Designing a minibinder against a DUF4258 domain-containing protein

The surface our binder covers belongs to a DUF4258 domain-containing protein from Alphaproteobacteria. It runs from an arginine-bearing helix, across strands that mix hydrophobic and polar side chains, to a loop at the end of the chain.

The target sequence: MNLTHHAAARIQQRGIPYAAVDAILAYGCRRRHDGADVYFLDKKARARMAQAMGKKSYSKLERSLNSYLVVADDGAVITAAHRLGRLKF

The starting binder, 70 residues long: SRERLRYVRIELSAVRAQIREVYRELARYGASVSQLSPDNRQGLRNLQQDARNLEREIRRLEREIRAAQQ

Modelled complex:
Amino acid sequence: MNLTHHAAARIQQRGIPYAAVDAILAYGCRRRHDGADVYFLDKKARARMAQAMGKKSYSKLERSLNSYLVVADDGAVITAAHRLGRLKF
Amino acid sequence: SRERLRYVRIELSAVRAQIREVYRELARYGASVSQLSPDNRQGLRNLQQDARNLEREIRRLEREIRAAQQ
């Protein structure tokens, strides 16, 4: 995968495993956003991932899959960040 | 520097979009920030701080680019 210096720093700082970044790129939904693409795993994508790699391997990554990626048009990952997910009260 | 500025602007746009989504969801539930769980309140504060840091970085990069053109 192609990471900018900025993205590598964010991934390290936020404790996001590179395996999670790879998984989000491989299985994630893509949404266009302001000159870039945002990749994230919705419920269906997580189910596909679990089936493809098996429950044991999936469960090791599961808590890291709450992140999103911003990918430039040239394919470089600009940043990764944790999603807030479902709001809780 | 111009490339870095482009990337930082894109990141800021994504952070701002996430913040807007939080407030849109609050409005959908008829709720306020004070009613969020502690984890969600901290997550929102972190997003807001990220936005401020990125805005500061953009101003710094803009100054650098302007100085280099002189």
């Amino acid at each position: 995968m192609n990471l900018t210096h900025h993205a590598a720093a964010r991934i390290q700082q936020r404790g996001i495993p590179y395996a999670a970044v790879d998984a989000i790129l491989a299985y994630g939904c893509r949404r266009r956003h302001d000159g870039a693409d945002v990749y994230f795993l919705d419920k269906k994508a997580r189910a596909r991932m679990a089936q493809a790699m098996g429950k044991k391997s999936y469960s090791k990554l599961e808590r890291s899959l709450n992140s999103y990626l911003v990918v430039a048009d040239d394919g470089a990952v600009i940043t990764a960040a944790h999603r807030l997910g479902r709001l809780k009260f | 520097s111009r490339e870095r500025l482009r990337y930082v602007r894109i990141e800021l746009s994504a952070v701002r979009a996430q913040i807007r989504e939080v407030y849109r969801e609050l409005a959908r539930y008829g709720a306020s920030v004070s009613q969020l769980s502690p984890d969600n309140r901290q997550g929102l504060r972190n997003l807001q701080q990220d936005a401020r840091n990125l805005e500061r970085e953009i101003r710094r990069l803009e100054r650098e680019i302007r100085a280099a053109q002189q």

The binder's first helix lies across the target's helix and strands. Its connecting loop meets the target's tail, L87 to F89, and its second helix reaches back to target R14. Each candidate applies edits to the best design so far, the incumbent, and is compared with it. Every structure and outcome here is a computed view of the interface, and none is a laboratory measurement.

We begin with N40W+L54E, which ranks about level with the starting design. The tryptophan spreads over the target's tail and hydrogen bonds to its backbone at L84 and R86 instead of K88, while E54 forms a salt bridge with target R10. These new contacts bring no net advantage, so we keep the original.

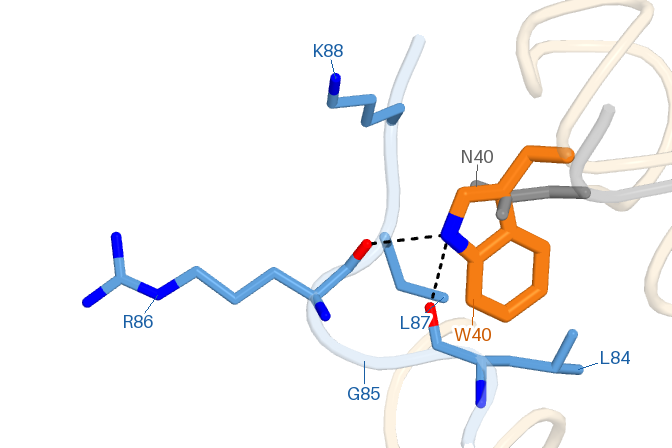
N40W beside target L84 to K88, with the old side chain in gray, the new one in orange and target residues in blue. Dashes in these pictures mark polar contacts in a single prediction; some don't hold up in repeat predictions, and the text doesn't count them.

A14V, on its own, is predicted to stabilize the complex. The alanine offers just a backbone hydrogen bond to target H33. Valine keeps that bond and also nestles against target H33, Y68 and V70, so its extra methyl groups probably fill spare room over the strands. This becomes the incumbent.

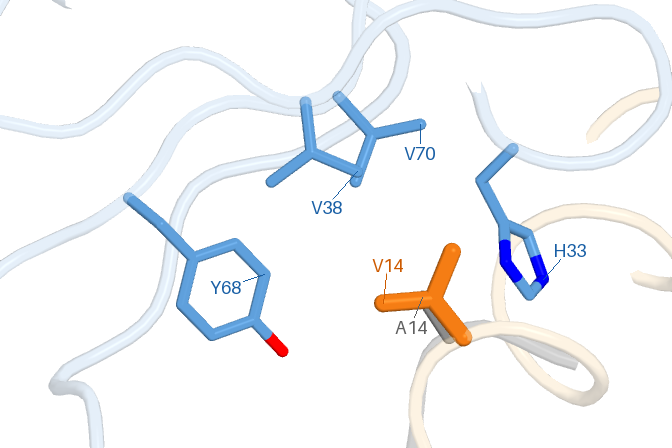
A14V with target H33, V38, Y68 and V70.

E25M+Y29R leaves the ranking essentially unchanged, and we set it aside. Methionine rests on target L87 as the glutamate does, and arginine takes over the tyrosine's contact with target F89. A stretch of carbon chain may be all these contacts require.

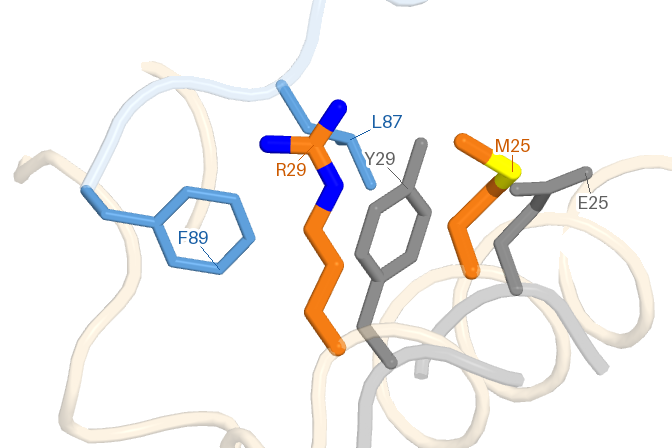
E25M+Y29R near target L87 and F89.

V15A+L36Y ranks worse and is dropped. Position 15 gives up only a glancing contact with target Y68. Binder L36, however, lies against both L87 and F89 of the target, and tyrosine keeps only L87. The bond between the backbones of binder S37 and target K88 also disappears, suggesting that the larger ring disturbs the loop's fit.

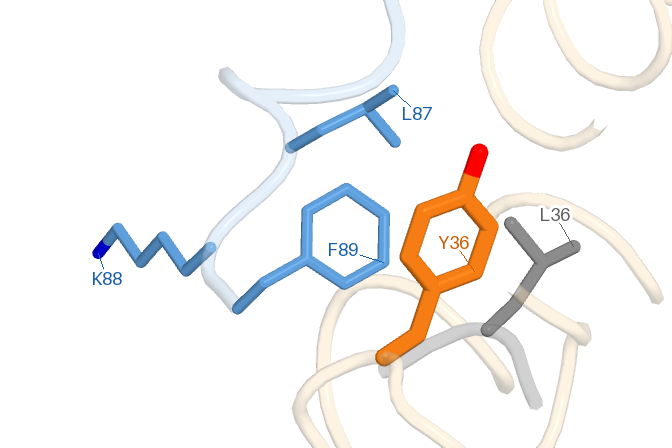
L36Y beside target L87, K88 and F89.

With E11Q+S13Q we see a predicted loss, so the incumbent stays. Binder E11 hydrogen bonds to target H6 and T79 and pairs with the positive charge of R10, whereas neutral glutamine merely leans on T79. Position 13 loses its hydrogen bonds to target H33. Either edit could be responsible.

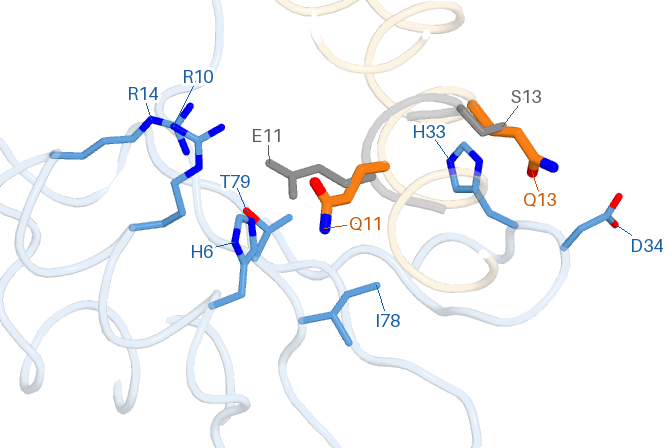
E11Q+S13Q with target residues including H6, R10, H33, D34 and T79.

N40S+L44F ranks better, and both edits go forward. Serine preserves the asparagine's hydrogen bond to the backbone of target K88, and phenylalanine, like leucine, only grazes target L84. Elsewhere, binder Y7 and E11 settle against target H6. The local contacts do not explain the gain, and we cannot credit either edit alone.

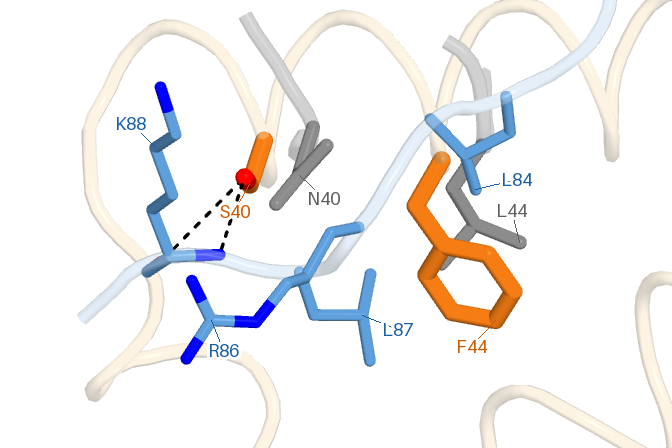
N40S+L44F near target L84, R86, L87 and K88.

Y7L+Q18V is predicted to destabilize the complex greatly and is discarded. Leucine still meets target T4 and I78 but misses H6, which the tyrosine ring reaches. Valine's side chain cannot replace the glutamine's hydrogen bond to target Y68. Both the missing ring and the missing bond are plausible causes.

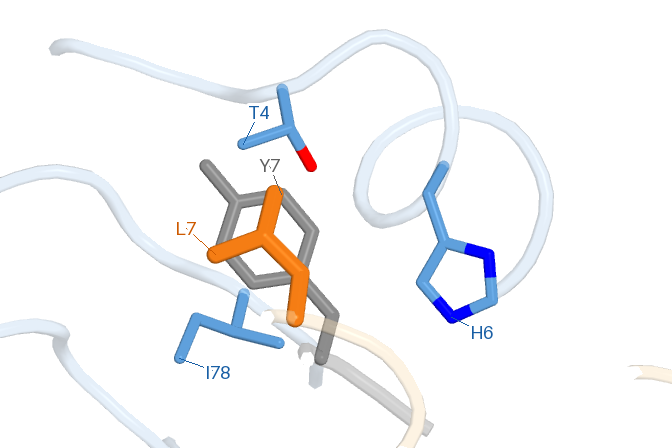
Y7L with target T4, H6 and I78.

S13R+S37E comes out about even, and the incumbent holds. Arginine trades the serine's hydrogen bonds for one to the backbone of target D34. Glutamate retains the backbone pairing with target K88 and the packing against K88 and F89. Since position 13 can apparently spare its bonds to target H33, E11Q looks the likelier cause of the loss with E11Q+S13Q.

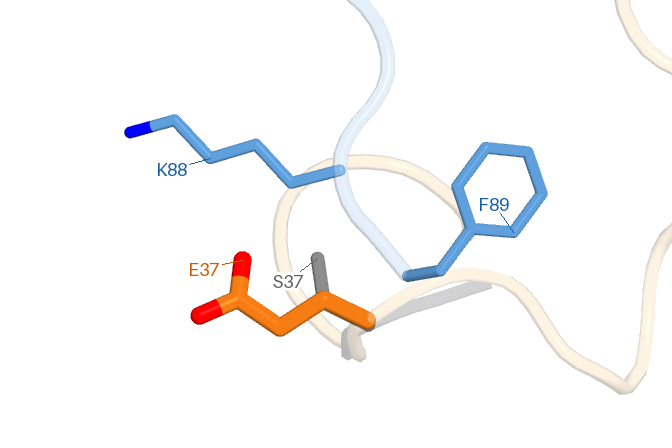
S37E beside target K88 and F89.

E25I+L36H ranks far worse and is not kept. Binder E25 and L36 both touch target L87, and L36 also touches F89, but neither replacement holds a stable contact. Taken with the tyrosine result, this suggests that leucine suits the hydrophobic tail better than either ring, although E25I may share the blame.

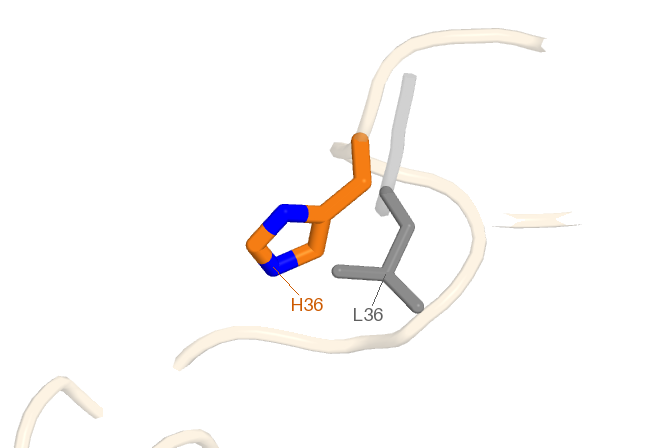
L36H, with the old binder superimposed on the new pose and no target residue near enough to draw.

For E11T+S40D, the outcome is a large predicted loss, and we drop both edits. Short, uncharged threonine touches target T79 but loses the glutamate's hydrogen bonds and its salt bridge to target R10. Aspartate still bonds to the backbone of target K88. The contacts point toward position 11, without clearing the new charge at 40.

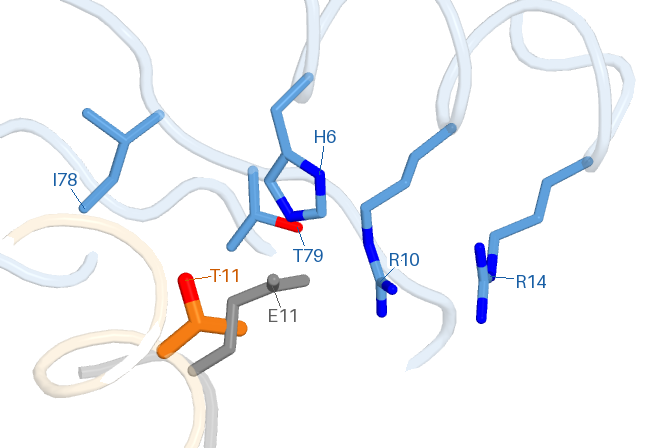
E11T with target H6, R10, R14, I78 and T79.

Y7W+Y29R brings a predicted gain and becomes the incumbent. Tryptophan covers target T4, H6 and I78, as tyrosine does, and position 29 stays against target F89. Y29R has already appeared in a neutral pair, so the broader ring may be the source, but no candidate isolates it.

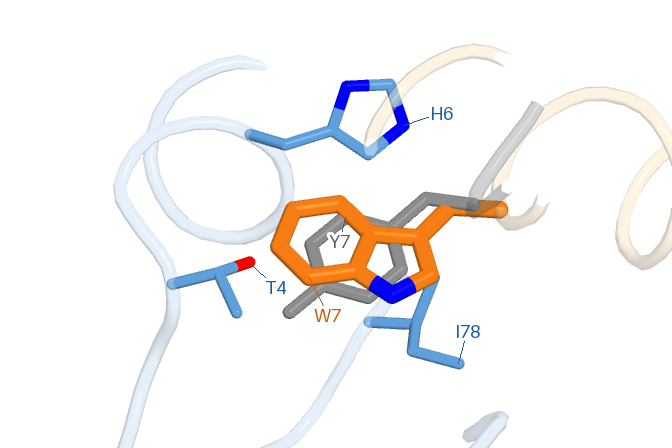
Y7W beside target T4, H6 and I78.

S40D+L54E ranks far below the incumbent and is rejected. E54 again pairs with target R10, but position 40 loses its bond to the backbone of target K88, and binder V22, E25 and L26 lose contacts with the tail. Both candidates carrying S40D fare badly, perhaps because a negative charge sits poorly near the tail's backbone oxygens.

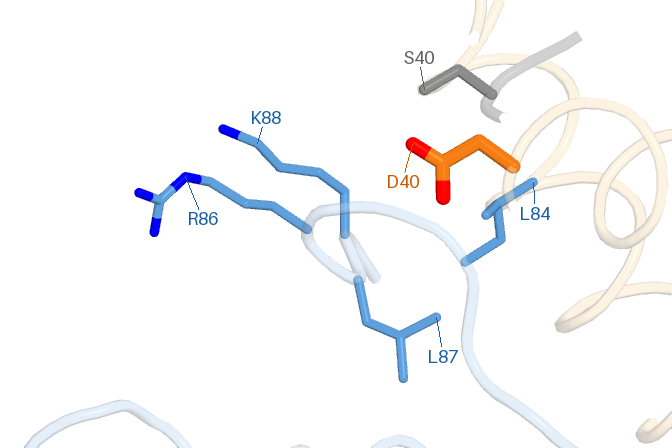
S40D near target L84, R86, L87 and K88.

W7F+L54Y is predicted to stabilize the complex, and we adopt it. Phenylalanine keeps the contacts with target T4, H6 and I78, so a plain aromatic ring seems sufficient. Where L54 only brushes target R10, tyrosine reaches target R14 with a hydrogen bond. That bond is an appealing explanation, though the edits arrive together.

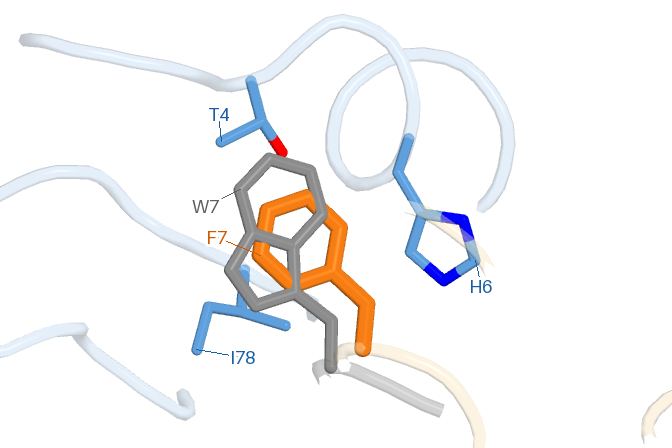
W7F with target T4, H6 and I78.

R4K+I10L ranks better and takes over as incumbent. Both old side chains make only marginal contact. Now lysine lies against target H6 and leucine against target V70. Each edit preserves its residue's chemical character, which suggests that the gain comes from shape.

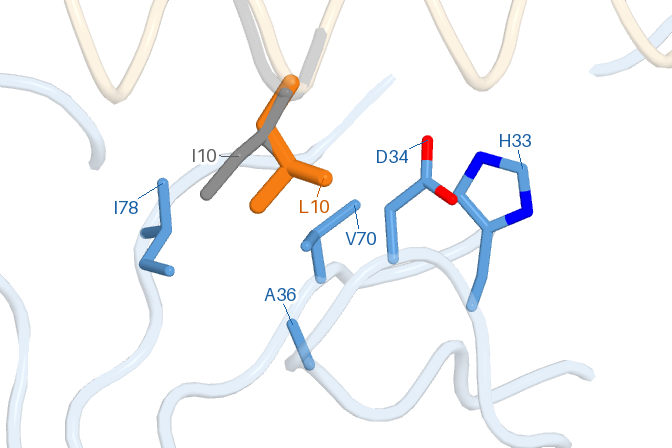
I10L among target H33, D34, A36, V70 and I78.

V8L+E11R produces a large predicted loss and goes no further. Position 8 has little contact to lose. Arginine at 11 finds the backbone of target I78, but forfeits the hydrogen bonds to target H6 and T79 and the salt bridges, which by now involve both R10 and R14. Those target arginines probably repel it.

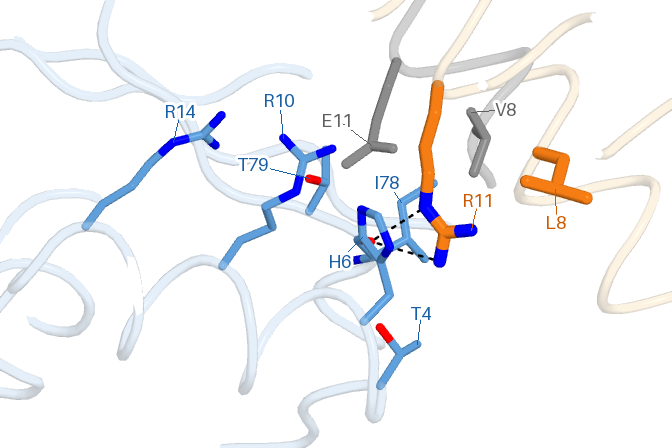
V8L+E11R with target residues including H6, R10, R14, I78 and T79.

E11K+Q18D ranks far worse, leaving the incumbent in place. Lysine exchanges the glutamate's whole polar network for a contact with target I78, and binder F7 slips off target T4 and H6. Aspartate keeps the bond to target Y68 and adds a salt bridge to target R31, so the charge reversal at 11 is the stronger suspect.

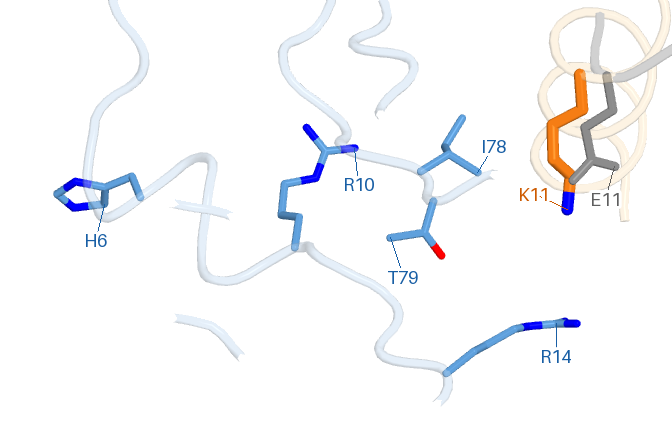
E11K with target H6, R10, R14, I78 and T79.

K4R+S37A makes no appreciable difference and is not adopted. Arginine loosens the contact with target H6, which hints that I10L matters more than R4K in their shared gain. Alanine lacks the serine's hydroxyl, yet keeps the backbone pairing with target K88 and still lies against K88 and F89.

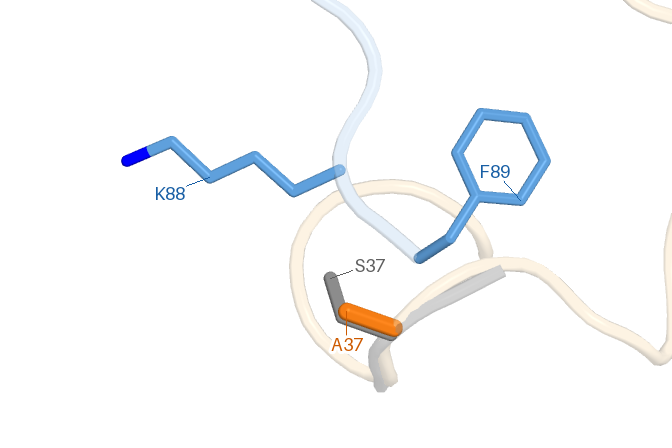
S37A beside target K88 and F89.

The best design overall therefore carries R4K+Y7F+I10L+A14V+Y29R+N40S+L44F+L54Y. It ranks far better than the start, and its interface is predicted with confidence.

Its sequence: SREKLRFVRLELSVVRAQIREVYRELARRGASVSQLSPDSRQGFRNLQQDARNYEREIRRLEREIRAAQQ

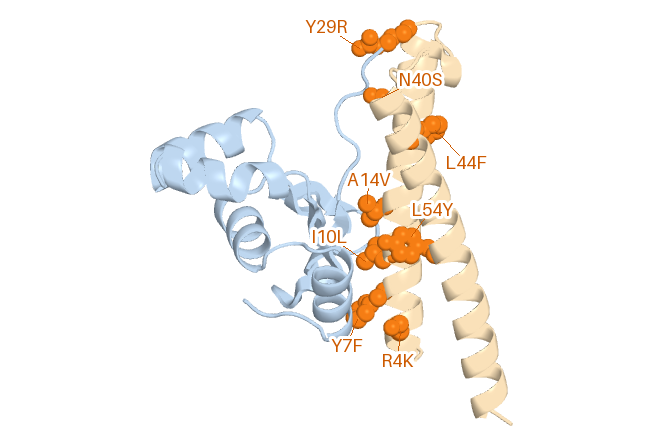
The whole final complex, with the target in pale blue, the binder in pale orange and side chains that differ from the start as orange spheres.

So what does this target want from a binder? On the first helix, the predictions favor glutamate at 11, facing target H6, R10, R14 and T79. Every candidate that replaces it ranks worse, though always with a second edit present. Around it they favor an aromatic ring at 7, leucine at 10 and glutamine at 18 to bond with target Y68. Valine at 14, over the strands, is the only gain traced to a single edit.

At the target's tail, the predictions favor leucine at binder position 36 against L87 and F89, a backbone at 37 that pairs with K88, and a neutral residue such as serine at 40. Farther along the second helix, tyrosine at 54 may help by reaching target R14. Binder positions 4, 13, 29 and 37 appear more forgiving. The changes to avoid, on these predictions, are removing or reversing the charge at 11, putting tyrosine or histidine at 36, placing aspartate at 40, and giving up the ring at 7 together with the hydrogen bond at 18.